The surface this binder covers is mostly helical, with aromatic and aliphatic side chains interspersed among charged ones and a few loop residues contributed from near the C-terminus. It belongs to a four-helix bundle sensory module for signal transduction from Ohtaekwangia, and the sequence here may be just one domain of that protein.

Target: MAPTKSILLNPKSNLKEAFWVFLSLAIIGAINLGQQWEERRFSVEYFTAELQCMLKLDQSQTQQMQQINYDFYDKTLKAYTDNLFDASQCSSEIQMLREKRDATMLQVLNDKQKSTWKTLFVYTNCRN

The starting design, a 70-residue minibinder: MSKKDRLFRLIVRAAGFDFLMDMKSLKRYISSLDDEELEEYLDGFENAKDVEEFAEKAEEFMKKFEESEE

The predicted pose of the binder on its target:
Amino acid sequence: MAPTKSILLNPKSNLKEAFWVFLSLAIIGAINLGQQWEERRFSVEYFTAELQCMLKLDQSQTQQMQQINYDFYDKTLKAYTDNLFDASQCSSEIQMLREKRDATMLQVLNDKQKSTWKTLFVYTNCRN
Amino acid sequence: MSKKDRLFRLIVRAAGFDFLMDMKSLKRYISSLDDEELEEYLDGFENAKDVEEFAEKAEEFMKKFEESEE
């Protein structure tokens, strides 16, 4: 049993530092929420823009794709948070979400665009 | 366009839907690569002779990316 020097801390300094740490964590939390919404917007809009470019989507199709991608993003995030400690279940839910997303997107596309879709996404095609 | 941007766009176009949720993480991982690693990936992807060779290199990239996510 050795008395530790764990507390060569000034008690006033400790309380003030604890309040600053808590306040910093709260501010970081608020900044992280804002950054999460910007990441969501960036990810969805970037994917939608690439789809628009590759499939030559019109404005109505682009807006529908954007909504589909926002829905997929939100459901995927929920799957991750719901299954933090069960990676196999998380992976299974995300795969089902991908399949539903793809089916919904194909309903938006015309026949020429569907044919183009089948020739895109080399990595995904090789995995499936 | 920078080497990092080229690789990012190439991976997104190749794997699109697999990375929608992970875009920021993918960007961070690519930003962490040094110039030699970036050149090796870009050369491998851009000079792949067929779809299967491209997919093999994409799978290798994805394995390392996923390992970095731990």
């Amino acid at each position: 049993m050795a008395p530790t020097k764990s507390i060569l801390l000034n008690p006033k300094s400790n309380l003030k530092e604890a309040f600053w740490v808590f306040l910093s964590l709260a501010i970081i939390g608020a900044i992280n929420l804002g950054q999460q919404w910007e990441e969501r917007r960036f990810s969805v809009e970037y994917f939608t823009a690439e789809l628009q470019c590759m499939l030559k989507l019109d404005q109505s199709q682009t807006q529908q794709m954007q909504q589909i991608n926002y829905d997929f993003y939100d459901k995927t995030l929920k799957a991750y948070t719901d299954n933090l400690f069960d990676a196999s279940q998380c992976s299974s839910e995300i795969q089902m979400l991908r399949e539903k997303r793809d089916a919904t997107m194909l309903q938006v596309l015309n026949d020429k665009q569907k044919s183009t879709w089948k020739t895109l996404f080399v990595y995904t095609n090789c995995r499936n | 366009m920078s080497k990092k941007d080229r690789l990012f766009r190439l991976i997104v176009r190749a794997a699109g839907f697999d990375f929608l949720m992970d875009m920021k993480s993918l960007k961070r991982y690519i930003s962490s690569l040094d110039d030699e690693e970036l050149e090796e990936y870009l050369d491998g992807f851009e000079n792949a002779k067929d779809v299967e060779e491209f997919a093999e290199k994409a799978e290798e990239f994805m394995k390392k990316f996923e390992e970095s996510e731990e």

Every structure here is a prediction, and every effect on binding is inferred from how the modelled interface scores, with nothing measured. Each mutant is built on the incumbent, the leading design at that moment, and compared with it. The first incumbent is the starting design, which cannot be placed on the target with any certainty.

R13Y, in the binder's first helix, scores below the starting design. A long, positively charged side chain gives way to an aromatic ring, and the binder's position is as uncertain afterwards as before. With no dependable contacts on either side of the comparison, the drop has no structural explanation. R13 stays.

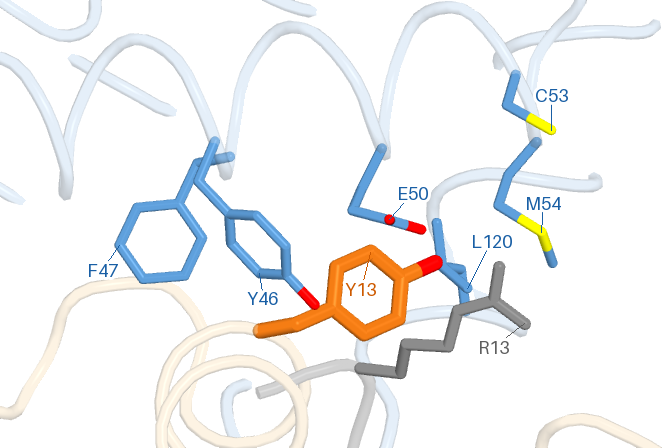
R13Y with target Y46, F47, E50 and M54 among the residues drawn; in the close-ups the old side chain is gray, the new one orange and the target's residues blue. Throughout, dashed lines are the polar contacts of just the one model drawn; some don't hold up in repeat predictions, and the text doesn't count them.

M23Y, in the binder's second helix, underperforms the starting design in silico. Tyrosine is broader and stiffer than methionine and might be harder to accommodate, but neither version settles into a trustworthy complex, so that remains a guess. The change is dropped.

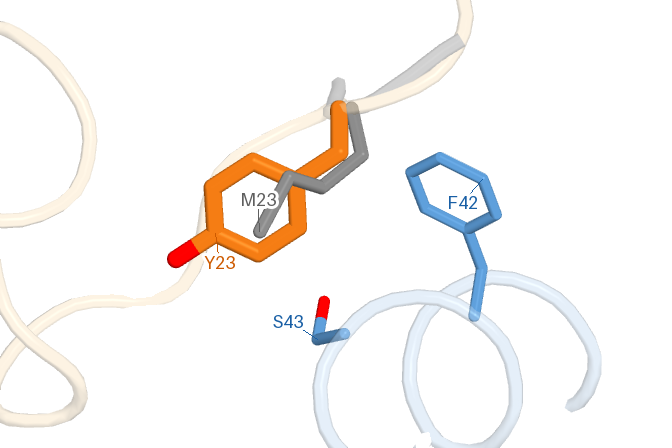
M23Y with target F42 and S43, the old binder laid onto the new pose.

F17L, in the first helix, is predicted to strengthen binding, and this mutant becomes the incumbent. The binder now has a definite place on the target. Its L17 sits against target F47, R101 and W117, and the backbone at that position hydrogen-bonds to R101. Two aromatic rings and the long stem of an arginine make good surroundings for a hydrophobic side chain, and leucine plausibly fits where the larger, flat phenylalanine does not.

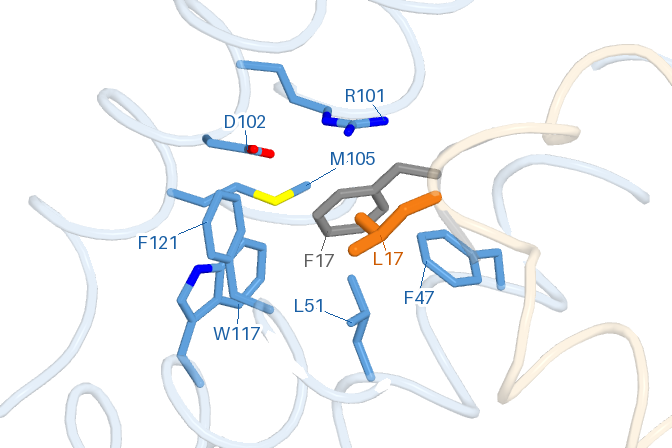
F17L with target F47, R101, M105, W117 and F121.

F19D, two residues along, scores far below the new incumbent. Binder F19 has no consistent contact with the target, yet with aspartate in its place the complex can no longer be modelled reliably. Lost contacts do not account for this. One possibility is that a hydrophobic residue here supports the binder's own structure at the end of the first helix, which a small charged one cannot do.

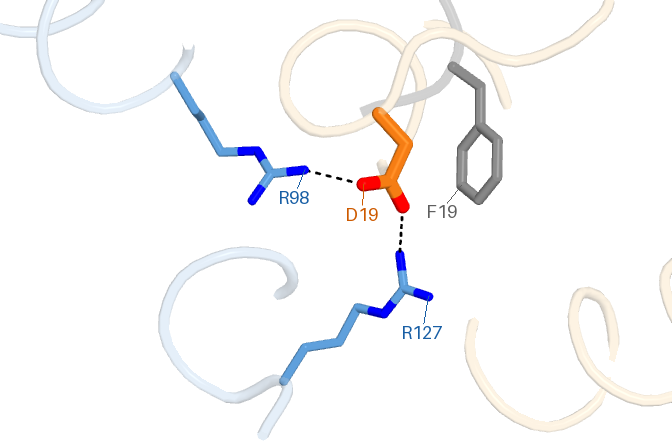
F19D with target R98 and R127.

With G16E, also in the first helix, predicted binding weakens sharply. Binder G16 only grazes target F47, and the glutamate mutant has no well-defined position on the target. The glycine may be useful for the room it leaves beside the ring, or for the backbone shape it allows just ahead of L17. G16 is retained.

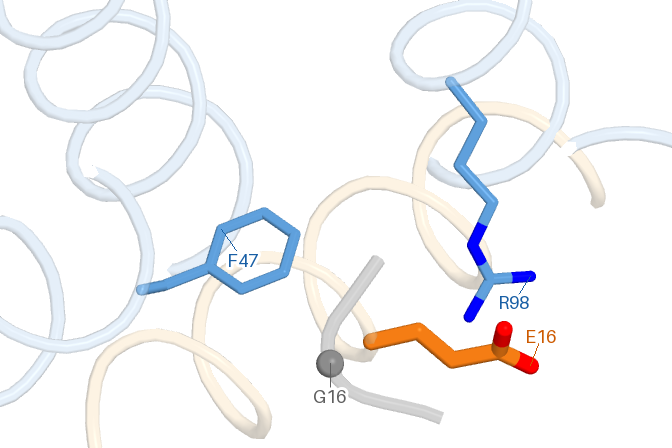
G16E with target F47 and R98, the mutant laid onto the earlier design's pose.

M23D underperforms the incumbent by a wide margin in silico. In the docked incumbent, the binder's methionine lies across target F42, S43 and F47, and with aspartate the docking becomes uncertain. A short carboxylate is a poor partner for two phenylalanine rings. Taken with the earlier tyrosine, this suggests that the site prefers a flexible, nonpolar side chain, although the tyrosine was tested before the binder had a settled position.

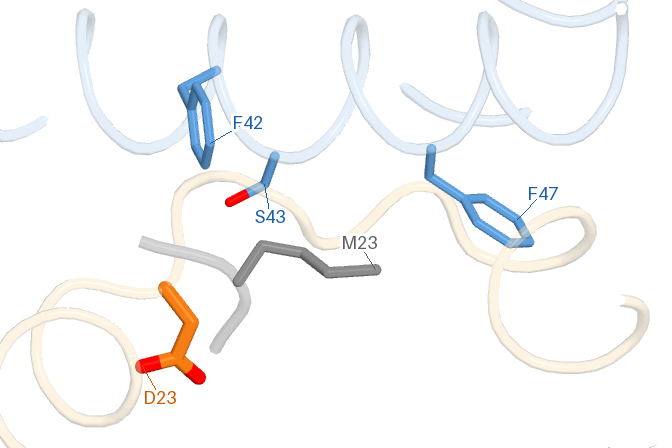
M23D with target F42, S43 and F47, the mutant laid onto the earlier design's pose.

The mutant L20R, in the loop between the binder's first two helices, scores well below the incumbent. L20 nestles among target S43, V44, F47, N69 and Y73, whereas the arginine version yields no convincing complex. This pocket is largely nonpolar and none of those residues is acidic, so arginine would probably have to bury its extra length and its charge without compensation. The leucine remains.

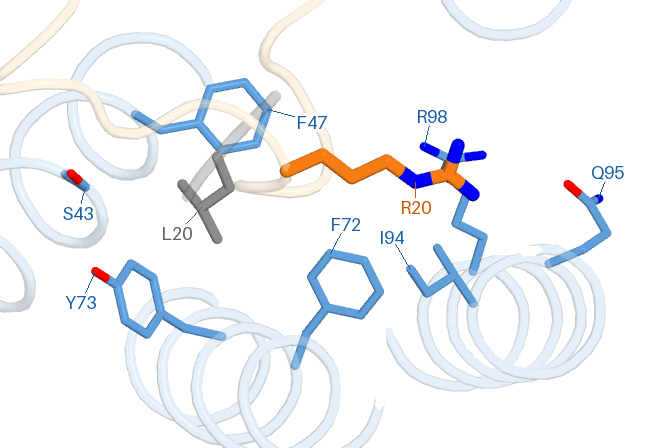
L20R with target S43, F47, F72, Y73 and R98, the mutant laid onto the earlier design's pose.

I30V, in the second helix, outperforms the incumbent in silico and replaces it. Neither isoleucine nor valine makes a lasting contact with the target, so the interface offers no direct explanation. Removing one methyl group may let the binder's helices settle together a little differently. From here the design carries F17L and I30V.

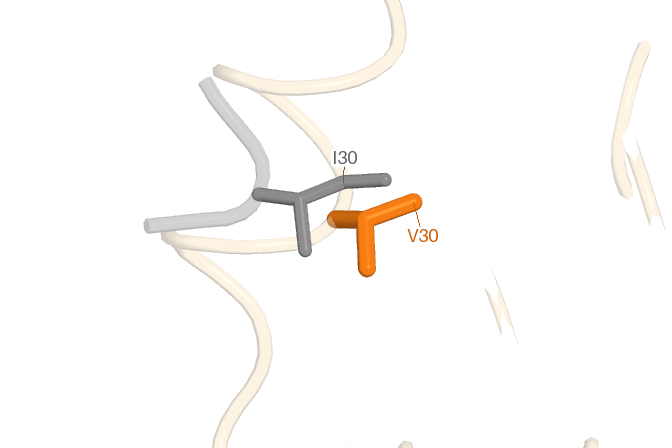
I30V, with no target residue close enough to be drawn.

F8L, in the first helix, is predicted to weaken binding greatly. Binder F8 rests against target F42 and Y46, forming a cluster of three rings, and with leucine the binder's placement is no longer reliable. Leucine is still hydrophobic, so the likely loss is the reach and flat face of the ring. The same substitution that helps at position 17 is rejected here, a reminder that shape has to be matched site by site.

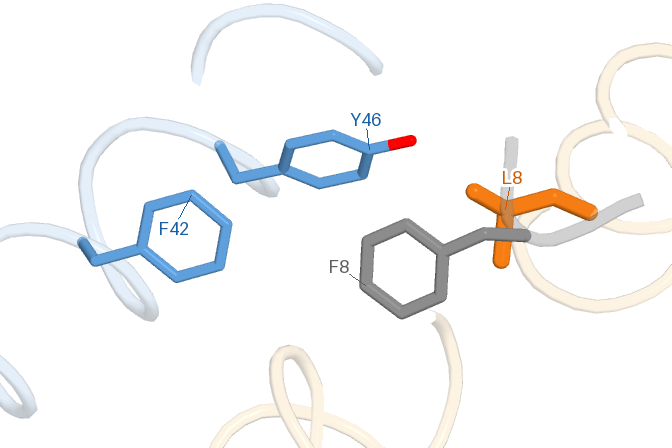
F8L with target F42 and Y46.

F19V scores about level with the incumbent and is not adopted. In this background binder F19 just brushes target R127, while valine leans on target F47. Elsewhere the binder gains a backbone hydrogen bond from A15 to target T124, and contacts from L17 to target M105 and from D18 to target R98, but it loses the backbone bond between L17 and target R101. These shifts appear to cancel. Since valine is tolerated and aspartate is not, position 19 seems to need nonpolar character more than a ring.

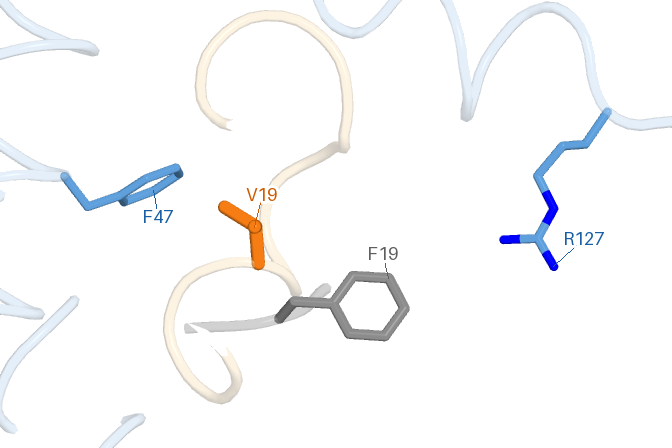
F19V with target F47 and R127.

For K24A, in the second helix, the prediction is stronger binding, and the change is carried forward. Lysine and alanine both touch target E39, so shortening the side chain does not forfeit that contact. Meanwhile binder R28, one helical turn away, forms a new salt bridge with E39, and binder V51 reaches target C126. Removing a lysine beside a glutamate might look costly, but the lysine makes no salt bridge there, and alanine may clear the way for the arginine to do so.

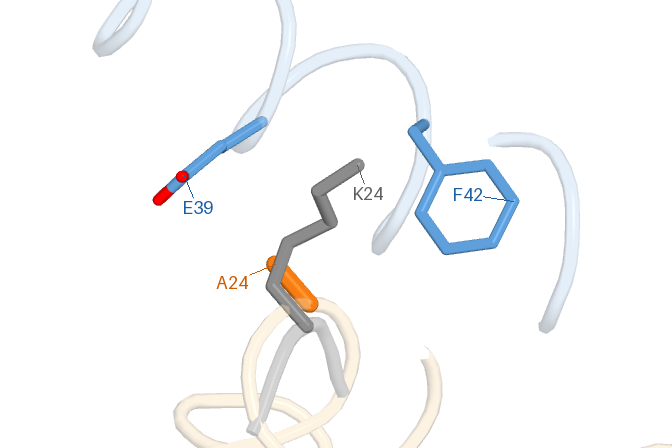
K24A with target E39 and F42.

D18H, near the end of the first helix, scores far below the incumbent. Binder D18 has a backbone hydrogen bond to target R98, and it both contacts and hydrogen-bonds to target T124. Histidine keeps the backbone bond and lies against R98, but both links to T124 disappear, and a new contact between binder L20 and target N69 does not make up for them. A compact, negative hydrogen-bond acceptor probably suits this arginine-flanked spot better than a bulkier, mostly neutral ring.

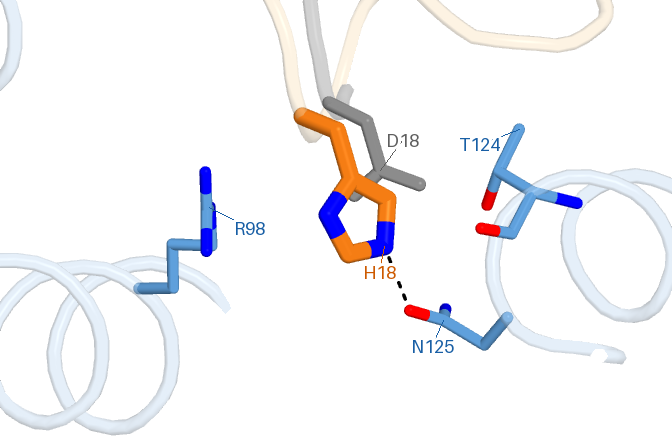
D18H with target R98, T124 and N125.

K27I, in the second helix, heavily underperforms in silico. Binder K27 lies against target F42, and the isoleucine mutant fails to dock in any dependable way. A more hydrophobic residue might seem a natural neighbor for phenylalanine, but lysine can lay its long carbon chain along a ring while keeping its charge in water. The shorter, β-branched isoleucine may be unable to reproduce that geometry, and K27 is kept.

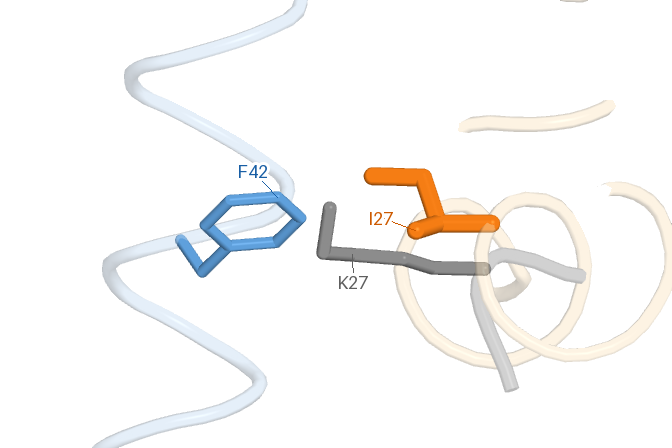
K27I with target F42.

A14G in the first helix and R28E in the second, made together, are predicted to weaken binding substantially. Binder A14 lightly touches target F121, V122, Y123 and T124, and glycine retains only faint contact with F121 and T124. R28 loses its salt bridge to target E39, and the glutamate that replaces it finds no regular partner. Glycine tends to destabilize a helix, and two glutamates would repel, so either change could be responsible. Neither is tested alone, and both are discarded.

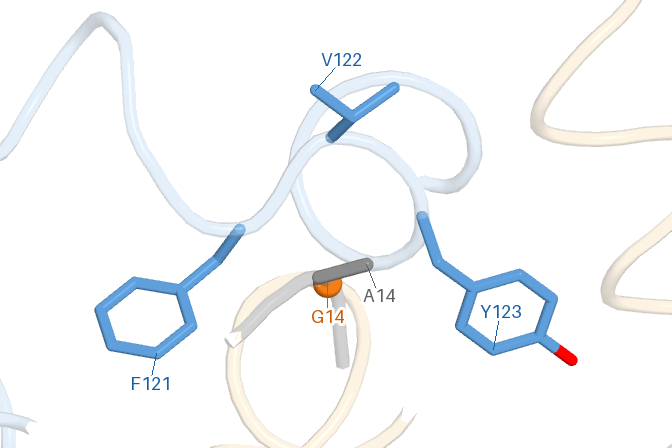
A14G with target F121, V122 and Y123.

G16P scores much lower than the incumbent. Where glycine skims target F47, proline presses against both F47 and F121, and binder L20 gains contacts with target V44 and N69. However, binder V12 comes away from F47, and binder D18 loses its backbone bond to target R98 and its packing against T124. Added contact at one position evidently can come at the expense of its neighbors. Both proline and glutamate fare badly here, which fits a need for glycine's small size or backbone freedom.

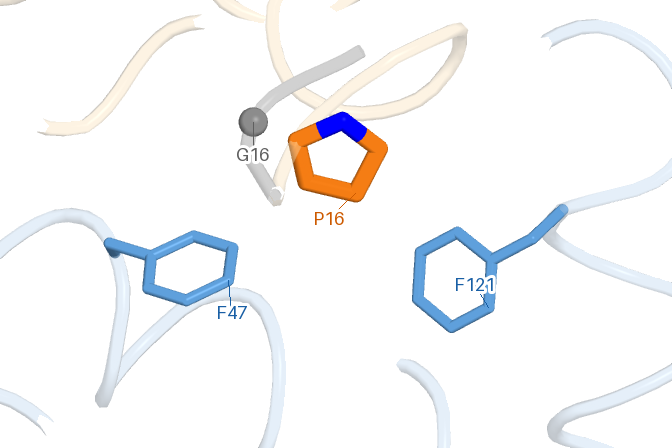
G16P with target F47 and F121.

The pair R9K and F54R, in the binder's first and fourth helices, outperforms the incumbent in silico and takes its place. Lysine at position 9 keeps the positive charge and the contact with target E50. Position 54 stays peripheral, exchanging a glancing contact with target V122 for one with target L120. Next door, binder A55 gains target Y123, while binder M23 loses target F47 and binder V51 loses target C126. The fourth helix may be settling differently, but the contacts give no clear reason for the gain, and it cannot be assigned to either change alone.

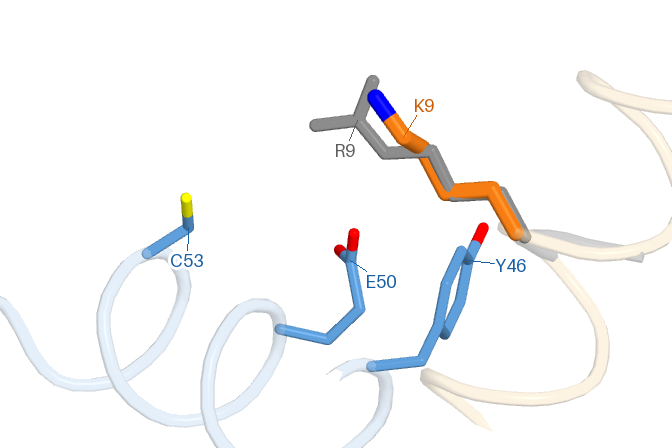
R9K with target Y46, E50 and C53.

E52Y, in the fourth helix, leaves predicted binding essentially unchanged. The binder's glutamate does not engage the target in any sustained way, whereas tyrosine reaches target V122. At the same time binder M23 loses contact with target Y46. The new contact at the rim brings no net benefit, perhaps because of that loss, and the incumbent stands.

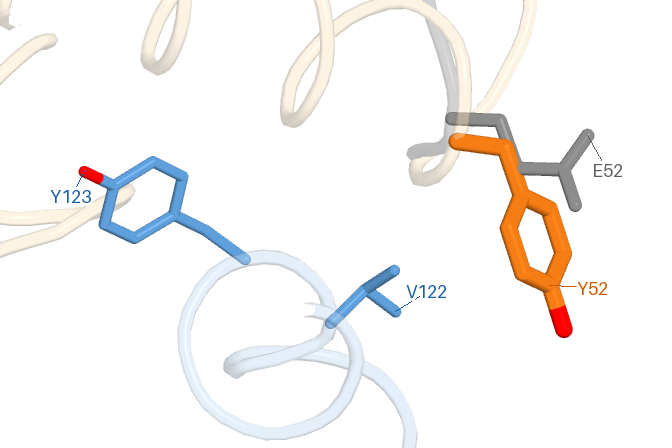
E52Y with target V122 and Y123.

The best design overall is therefore the R9K and F54R mutant, which also carries F17L, K24A and I30V. It scores far above the starting design, and its interface is predicted with confidence.

Final design: MSKKDRLFKLIVRAAGLDFLMDMASLKRYVSSLDDEELEEYLDGFENAKDVEERAEKAEEFMKKFEESEE

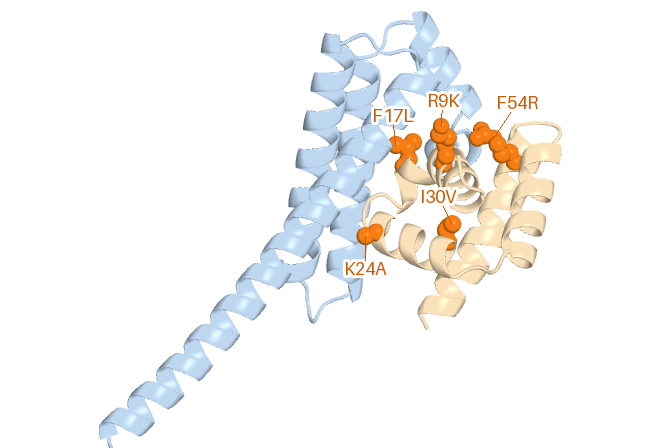
The whole final complex, with the target pale blue, the binder pale orange and the side chains that differ from the start as orange spheres.

The predictions favor a binder that covers the target's aromatic residues with closely fitted hydrophobic side chains. Binder position 17 wants leucine over phenylalanine, and in the final model it meets target F47, R101, W117, F121 and T124. Position 8 wants its aromatic ring against target F42 and Y46. Leucine at 20 suits target S43, F47, F72 and Y73, and flexible methionine at 23 suits target S43 and Y46. Binder V12, against target Y46, F47 and E50, and binder M21, against target Y73, T76 and L77, extend this patch, although neither is varied.

Around that center, the models favor specific polar partners. Binder D18 hydrogen-bonds to target T124, holds target R98 through its backbone and forms a salt bridge with target R127. Binder R13 pairs with target E50, which binder K9 also touches. Binder R28 pairs with target E39, alongside a small residue at 24, and the long lysine at 27 covers target F42. Binder V51 and A55 add small nonpolar contacts with target V122 and Y123.

The predictions argue against arginine at binder position 20, aspartate at 19 or 23, replacing G16, and giving up the aspartate at 18 or the lysine at 27. Extra contacts alone are a poor guide: those from V19 and Y52 bring no computed gain, and those from P16 come with a large loss. Small changes away from the interface, such as I30V, remain worth exploring.